# Antibody Fv design against a phosphopantetheine-binding protein

The target is a phosphopantetheine-binding protein from Gammaproteobacteria, possibly a single domain of it.

Target sequence: TRALGECRHEPSAEEPLEAHEQALAECLEAVLKRPVRRREASFFSLGGDSLLATRLLAGIRERFGVRLGMADFYRQPTLAGLARHLQAQTVEIEETQLEEGVL

Starting Fv, numbered sequentially along each chain: VH: EVQLLESGGGLVQPGGSLRLSCAASGFTISDYPTNWVRQAPGKGLEWVSSISADRGTPYYADSLKGRFTISRDNSKNTLYLQMNSLRAEDTAVYYCARQYSLQLNIWGQGTLVTVSS VL: QSVLTQPPSASGTPGQRVTISCTGTSSNSGRNIAVSWYQQLPGTAPKLLIYGNTKRRSGVPNRFSGSKSGTSASLAISGLRSEDFADYYCGTDLTREYKYVFGGGTRLEIK

All structures and binding effects here are a model's predictions, and none has been measured.

## 1. Heavy-chain D31H and light-chain T95F

Heavy-chain D31, in CDR-H1, forms a salt bridge with target R67. Light-chain T95, in CDR-L3, touches target A23 and F64 and hydrogen-bonds to E26.

The pair is computed to be favorable, and both mutations are carried forward. The pose shifts, with H31 lying against target R67 and making a backbone hydrogen bond with it, while F95 covers target Q22, A23 and E26. The rings may bury more surface, though their contributions cannot be separated.

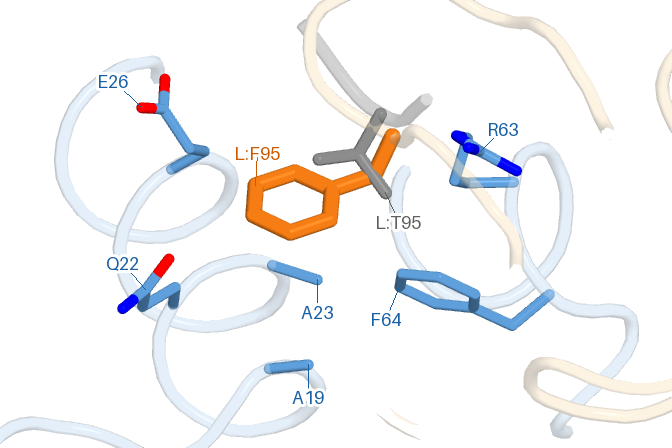
Light-chain T95F, with the old side chain gray, the new one orange, and target residues including Q22, A23 and E26 blue. Each close-up shows one of several predicted models, with close polar atoms joined by dashes; a bond that most other predictions lack is treated as absent in the text.

## 2. Heavy-chain S52H

S52, in CDR-H2, only grazes target E62. With histidine, predicted binding is about the same, so serine stays. H52 reaches target E62 and R63, but this extra contact apparently adds little.

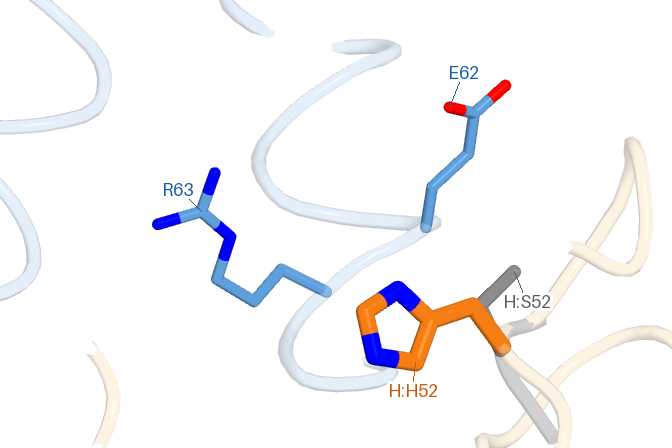
Heavy-chain S52H with target E62 and R63.

## 3. Light-chain N32R

N32, in CDR-L1, touches target L17 and E18 and hydrogen-bonds to the backbone at L17 and A19.

The mutation is predicted to be tolerated and is not kept. R32 contacts target E18 and A19, with a salt bridge to E18 and a backbone hydrogen bond with Q22. One set of polar contacts probably just replaces another.

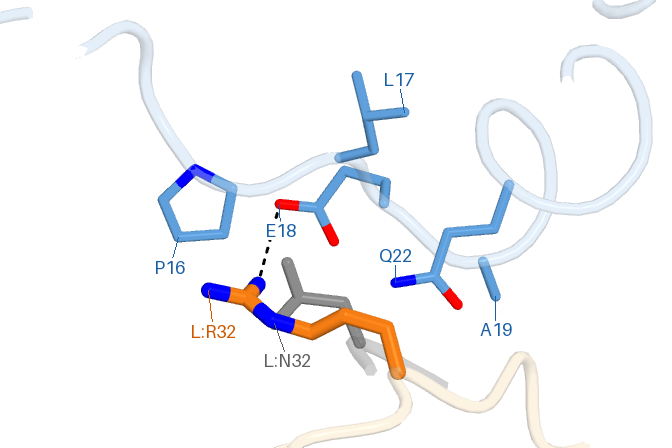
Light-chain N32R with target L17, E18, A19 and Q22.

## 4. Heavy-chain Y100F

Y100, in CDR-H3, rests against target G65 and V66. The phenylalanine variant is predicted to bind better and becomes the best design so far.

F100 keeps both contacts and adds target Q89, T90 and I93. Without a hydroxyl to bury, the ring plausibly settles more easily against this helix. The pose also shifts: heavy-chain V2 meets target E99, and heavy-chain T28 and H31 hydrogen-bond with target E100, while a few contacts elsewhere are lost.

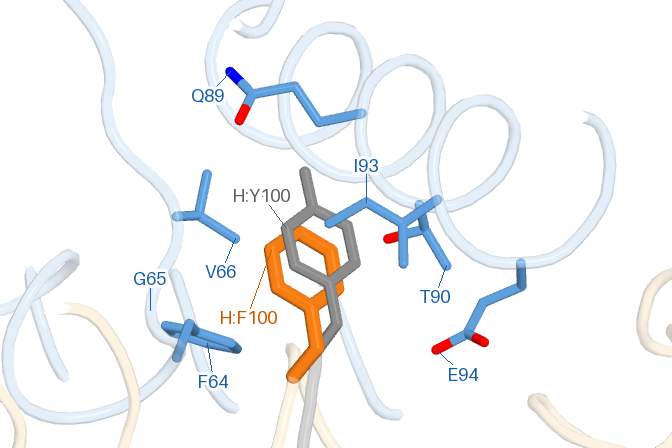
Heavy-chain Y100F with target G65, V66, Q89, T90 and I93.

## 5. Heavy-chain Q103N

Q103, in CDR-H3, hydrogen-bonds to target E94. The predicted effect of shortening it is neutral, and glutamine stays. N103 hardly reaches target T90 and E94, and the heavy-chain T28 and H31 bonds to target E100 disappear. None of these hydrogen bonds seems essential.

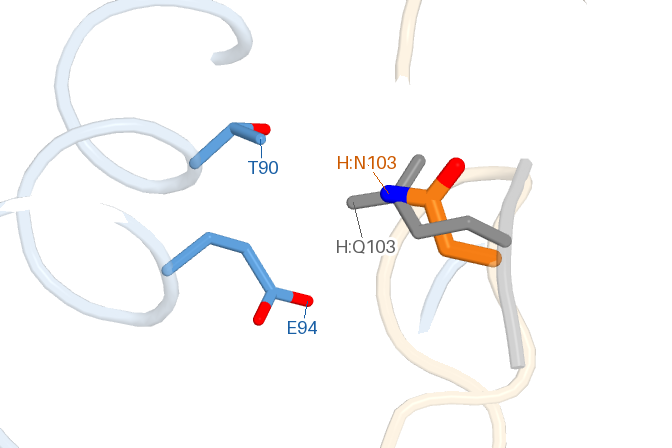
Heavy-chain Q103N with target T90 and E94.

## 6. Heavy-chain T28D and S30A

In CDR-H1, T28 makes a backbone hydrogen bond with target E100, and S30 brushes target R67.

Predicted binding is essentially unchanged, and neither mutation is kept. D28 has no stable target contact, and A30 remains marginal. Both positions probably lie at the interface's edge.

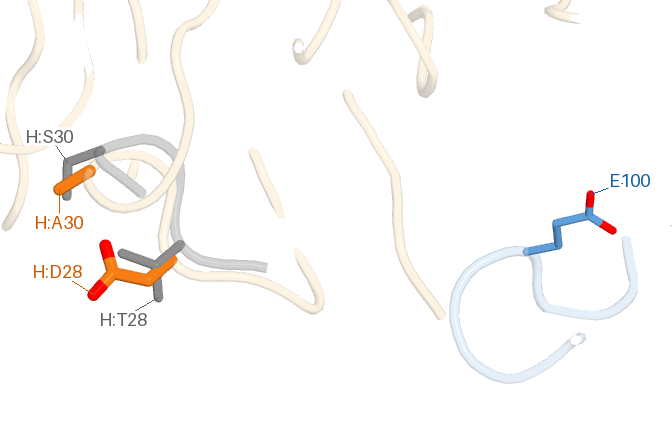
Heavy-chain T28D and S30A with target E100.

## 7. Light-chain R56Y

R56, in CDR-L2, makes only faint contact with target E95. Tyrosine is computed to be neutral and is not adopted. Its contact is equally faint, suggesting that this position is too distant to matter much.

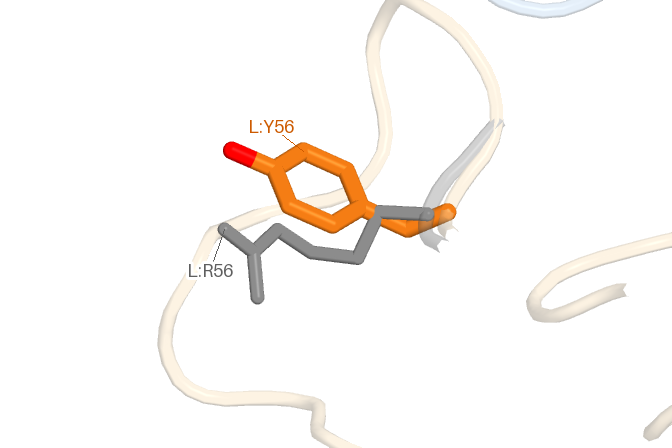
Light-chain R56Y, with no target residue close enough to draw.

## 8. Heavy-chain D54R and R98N

D54, in CDR-H2, forms salt bridges with target R61 and R67. R98, in CDR-H3, forms one with target E99.

The double mutant is a poorer predicted binder and is dropped. R54 puts a positive charge beside target R61, N98 only skims target I93, and the pose shifts. Repulsion and lost charge pairing are plausible causes, but neither mutation is tested alone.

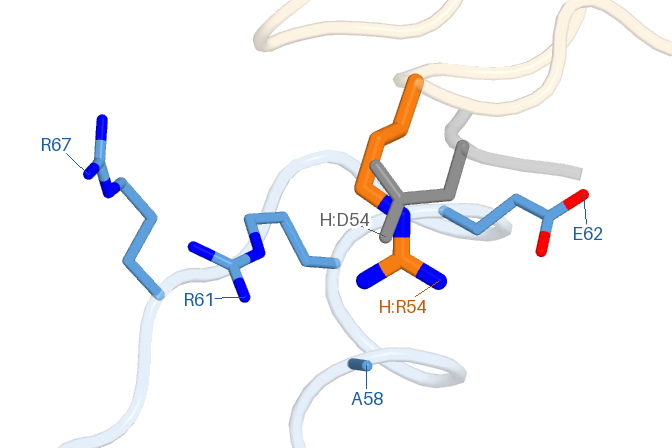
Heavy-chain D54R with target R61, E62 and R67.

## 9. Heavy-chain R55P

R55, in CDR-H2, lies against target E62 and forms a salt bridge with it.

Proline is predicted to be tolerated, without a gain, so arginine stays. P55 still touches target E62, but the salt bridge goes, as do both made by heavy-chain D54. These charge pairs appear dispensable here, which hints that their loss alone does not explain step 8.

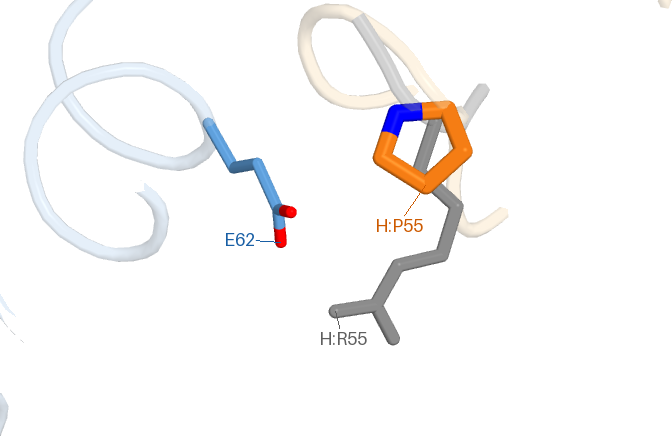
Heavy-chain R55P with target E62.

## 10. Light-chain R31Y

R31, in CDR-L1, sits against target Q22. The tyrosine variant is predicted to bind about equally well and is set aside. Y31 keeps that contact, while heavy-chain L102 and light-chain F95 exchange some neighbors. The contact with target Q22 seems not to need a charge.

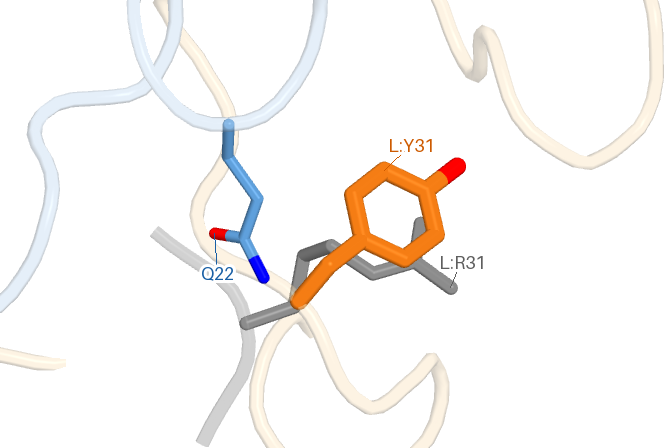
Light-chain R31Y with target Q22.

## 11. Heavy-chain R55K

Lysine replaces R55, the salt-bridge partner of target E62, preserving the positive charge. The predicted effect is negative, and arginine stays.

K55 touches target E62 without a salt bridge. Proline also loses that bridge at no apparent cost, so the local contacts do not explain the result. The cause may be an accompanying pose shift, which breaks heavy-chain contacts with target E99 and E100.

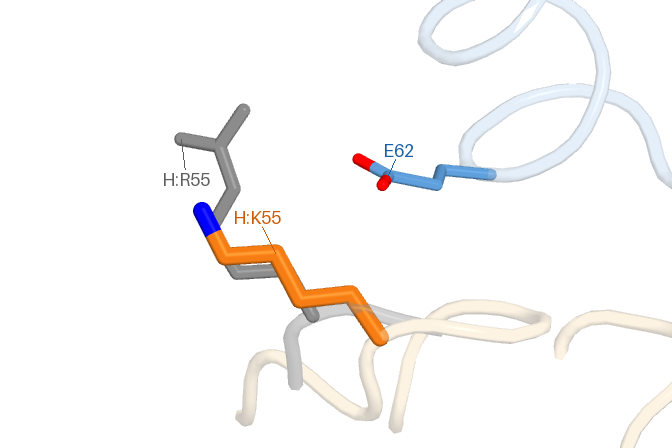
Heavy-chain R55K with target E62.

## 12. Heavy-chain H31D and S101G

H31 contacts target R67 and hydrogen-bonds with both R67 and E100. S101, in CDR-H3, makes a backbone-to-backbone hydrogen bond with target F64.

This combination is computed to be unfavorable and is discarded. D31 restores the original salt bridge with target R67, and G101 keeps the backbone bond, but heavy-chain V2, T28 and R98 lose contacts with target E99 and E100. An acid near these glutamates, a more flexible CDR-H3, or both could be responsible.

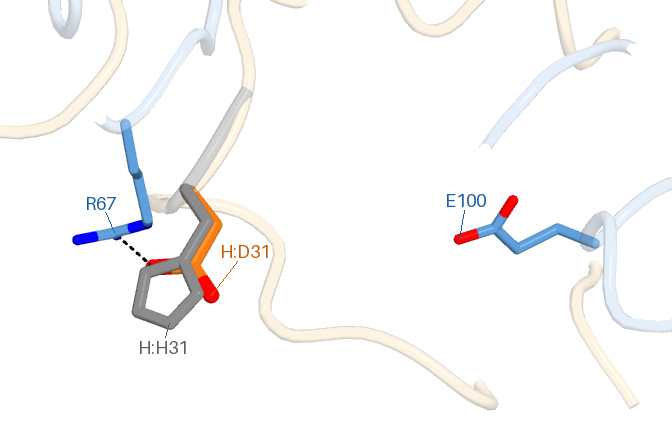
Heavy-chain H31D with target R67 and E100.

## 13. Heavy-chain Y32D and light-chain S58A

Heavy-chain Y32, in CDR-H1, hydrogen-bonds to target E100. Light-chain S58, in CDR-L2, touches target E95, hydrogen-bonds to Q97 and pairs its backbone with that of E94.

Together the mutations leave predicted binding much as it is, and neither is retained. D32 only grazes target G65, while A58 loses target Q97 but keeps E94 and E95. The surviving backbone bond may matter more than the side-chain bonds.

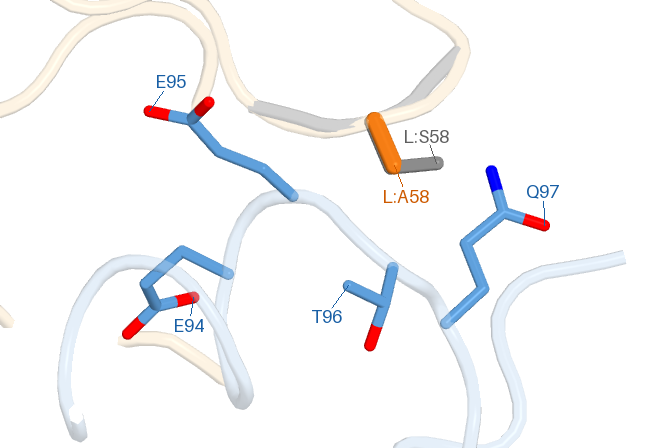
Light-chain S58A with target E94, E95 and Q97.

## 14. Heavy-chain Q103A and light-chain Y98F

Heavy-chain Q103 hydrogen-bonds to target E94, and light-chain Y98, in CDR-L3, lies against target R63.

The pair is predicted to be severely damaging and is rejected. A103 has no stable target contact, F98 still touches target R63, and several heavy-chain contacts with target E99 and E100 vanish. Step 5 weakens the target E94 contact harmlessly, so that loss hardly explains so large an effect. Either removed polar group might support the binding loops' shape.

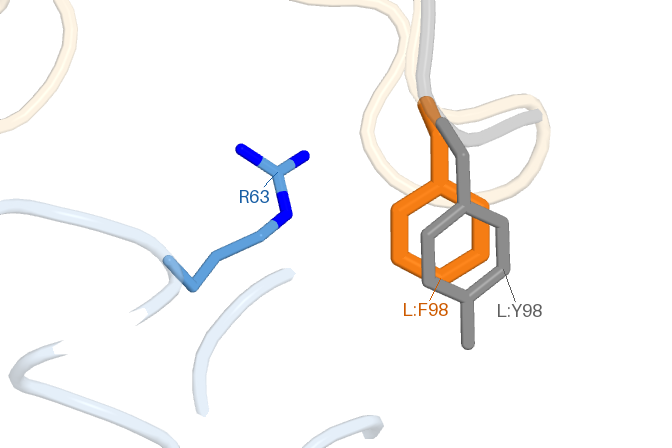
Light-chain Y98F with target R63.

## 15. Heavy-chain H31K

H31 lies against target R67, makes a backbone hydrogen bond with it and also bonds to target E100.

Lysine makes no clear difference to predicted binding, so histidine stays. K31 keeps both interactions with target R67 but loses the bond to E100, suggesting that the ring itself is not required.

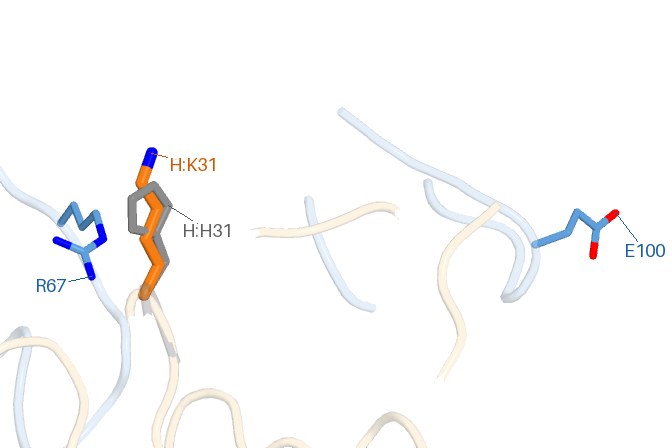
Heavy-chain H31K with target R67 and E100.

## Final design and what the target favors

The best design comes from step 4 and carries heavy-chain D31H and Y100F with light-chain T95F. It is predicted to bind far better than the starting Fv, with a confidently modelled interface.

Final sequence: VH: EVQLLESGGGLVQPGGSLRLSCAASGFTISHYPTNWVRQAPGKGLEWVSSISADRGTPYYADSLKGRFTISRDNSKNTLYLQMNSLRAEDTAVYYCARQFSLQLNIWGQGTLVTVSS VL: QSVLTQPPSASGTPGQRVTISCTGTSSNSGRNIAVSWYQQLPGTAPKLLIYGNTKRRSGVPNRFSGSKSGTSASLAISGLRSEDFADYYCGTDLFREYKYVFGGGTRLEIK

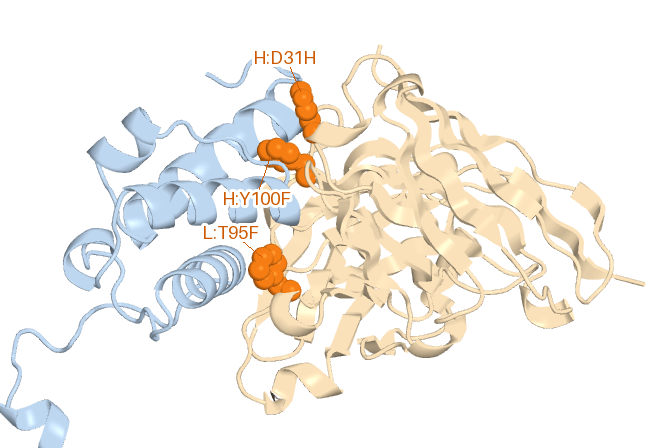
The final complex, with the target pale blue, the binder pale orange, and side chains that differ from the start as orange spheres.

The predictions favor nonpolar rings around target R63 to V66 and the neighboring helices. Phenylalanine at heavy-chain 100, against target G65, V66, Q89, T90 and I93, is the clearest preference. Light-chain F95 covers target A23, E26, C27, R63 and F64, although its predicted benefit is seen only together with heavy-chain H31. Heavy-chain P33 and L102 also contact target F64, and heavy-chain A53 and S101 pair with the target backbone at E62 and F64.

Beside target R67, heavy-chain 31 accepts histidine or lysine. Heavy-chain 55 accepts arginine or proline, but lysine is disfavored. Peripheral hydrogen bonds, including those to target E100, appear expendable. Every variant predicted to bind worse loses the contact between heavy-chain V2 and target E99, though this may only be a symptom.

The predictions argue against heavy-chain D54R with R98N, heavy-chain H31D with S101G and, most strongly, heavy-chain Q103A with light-chain Y98F.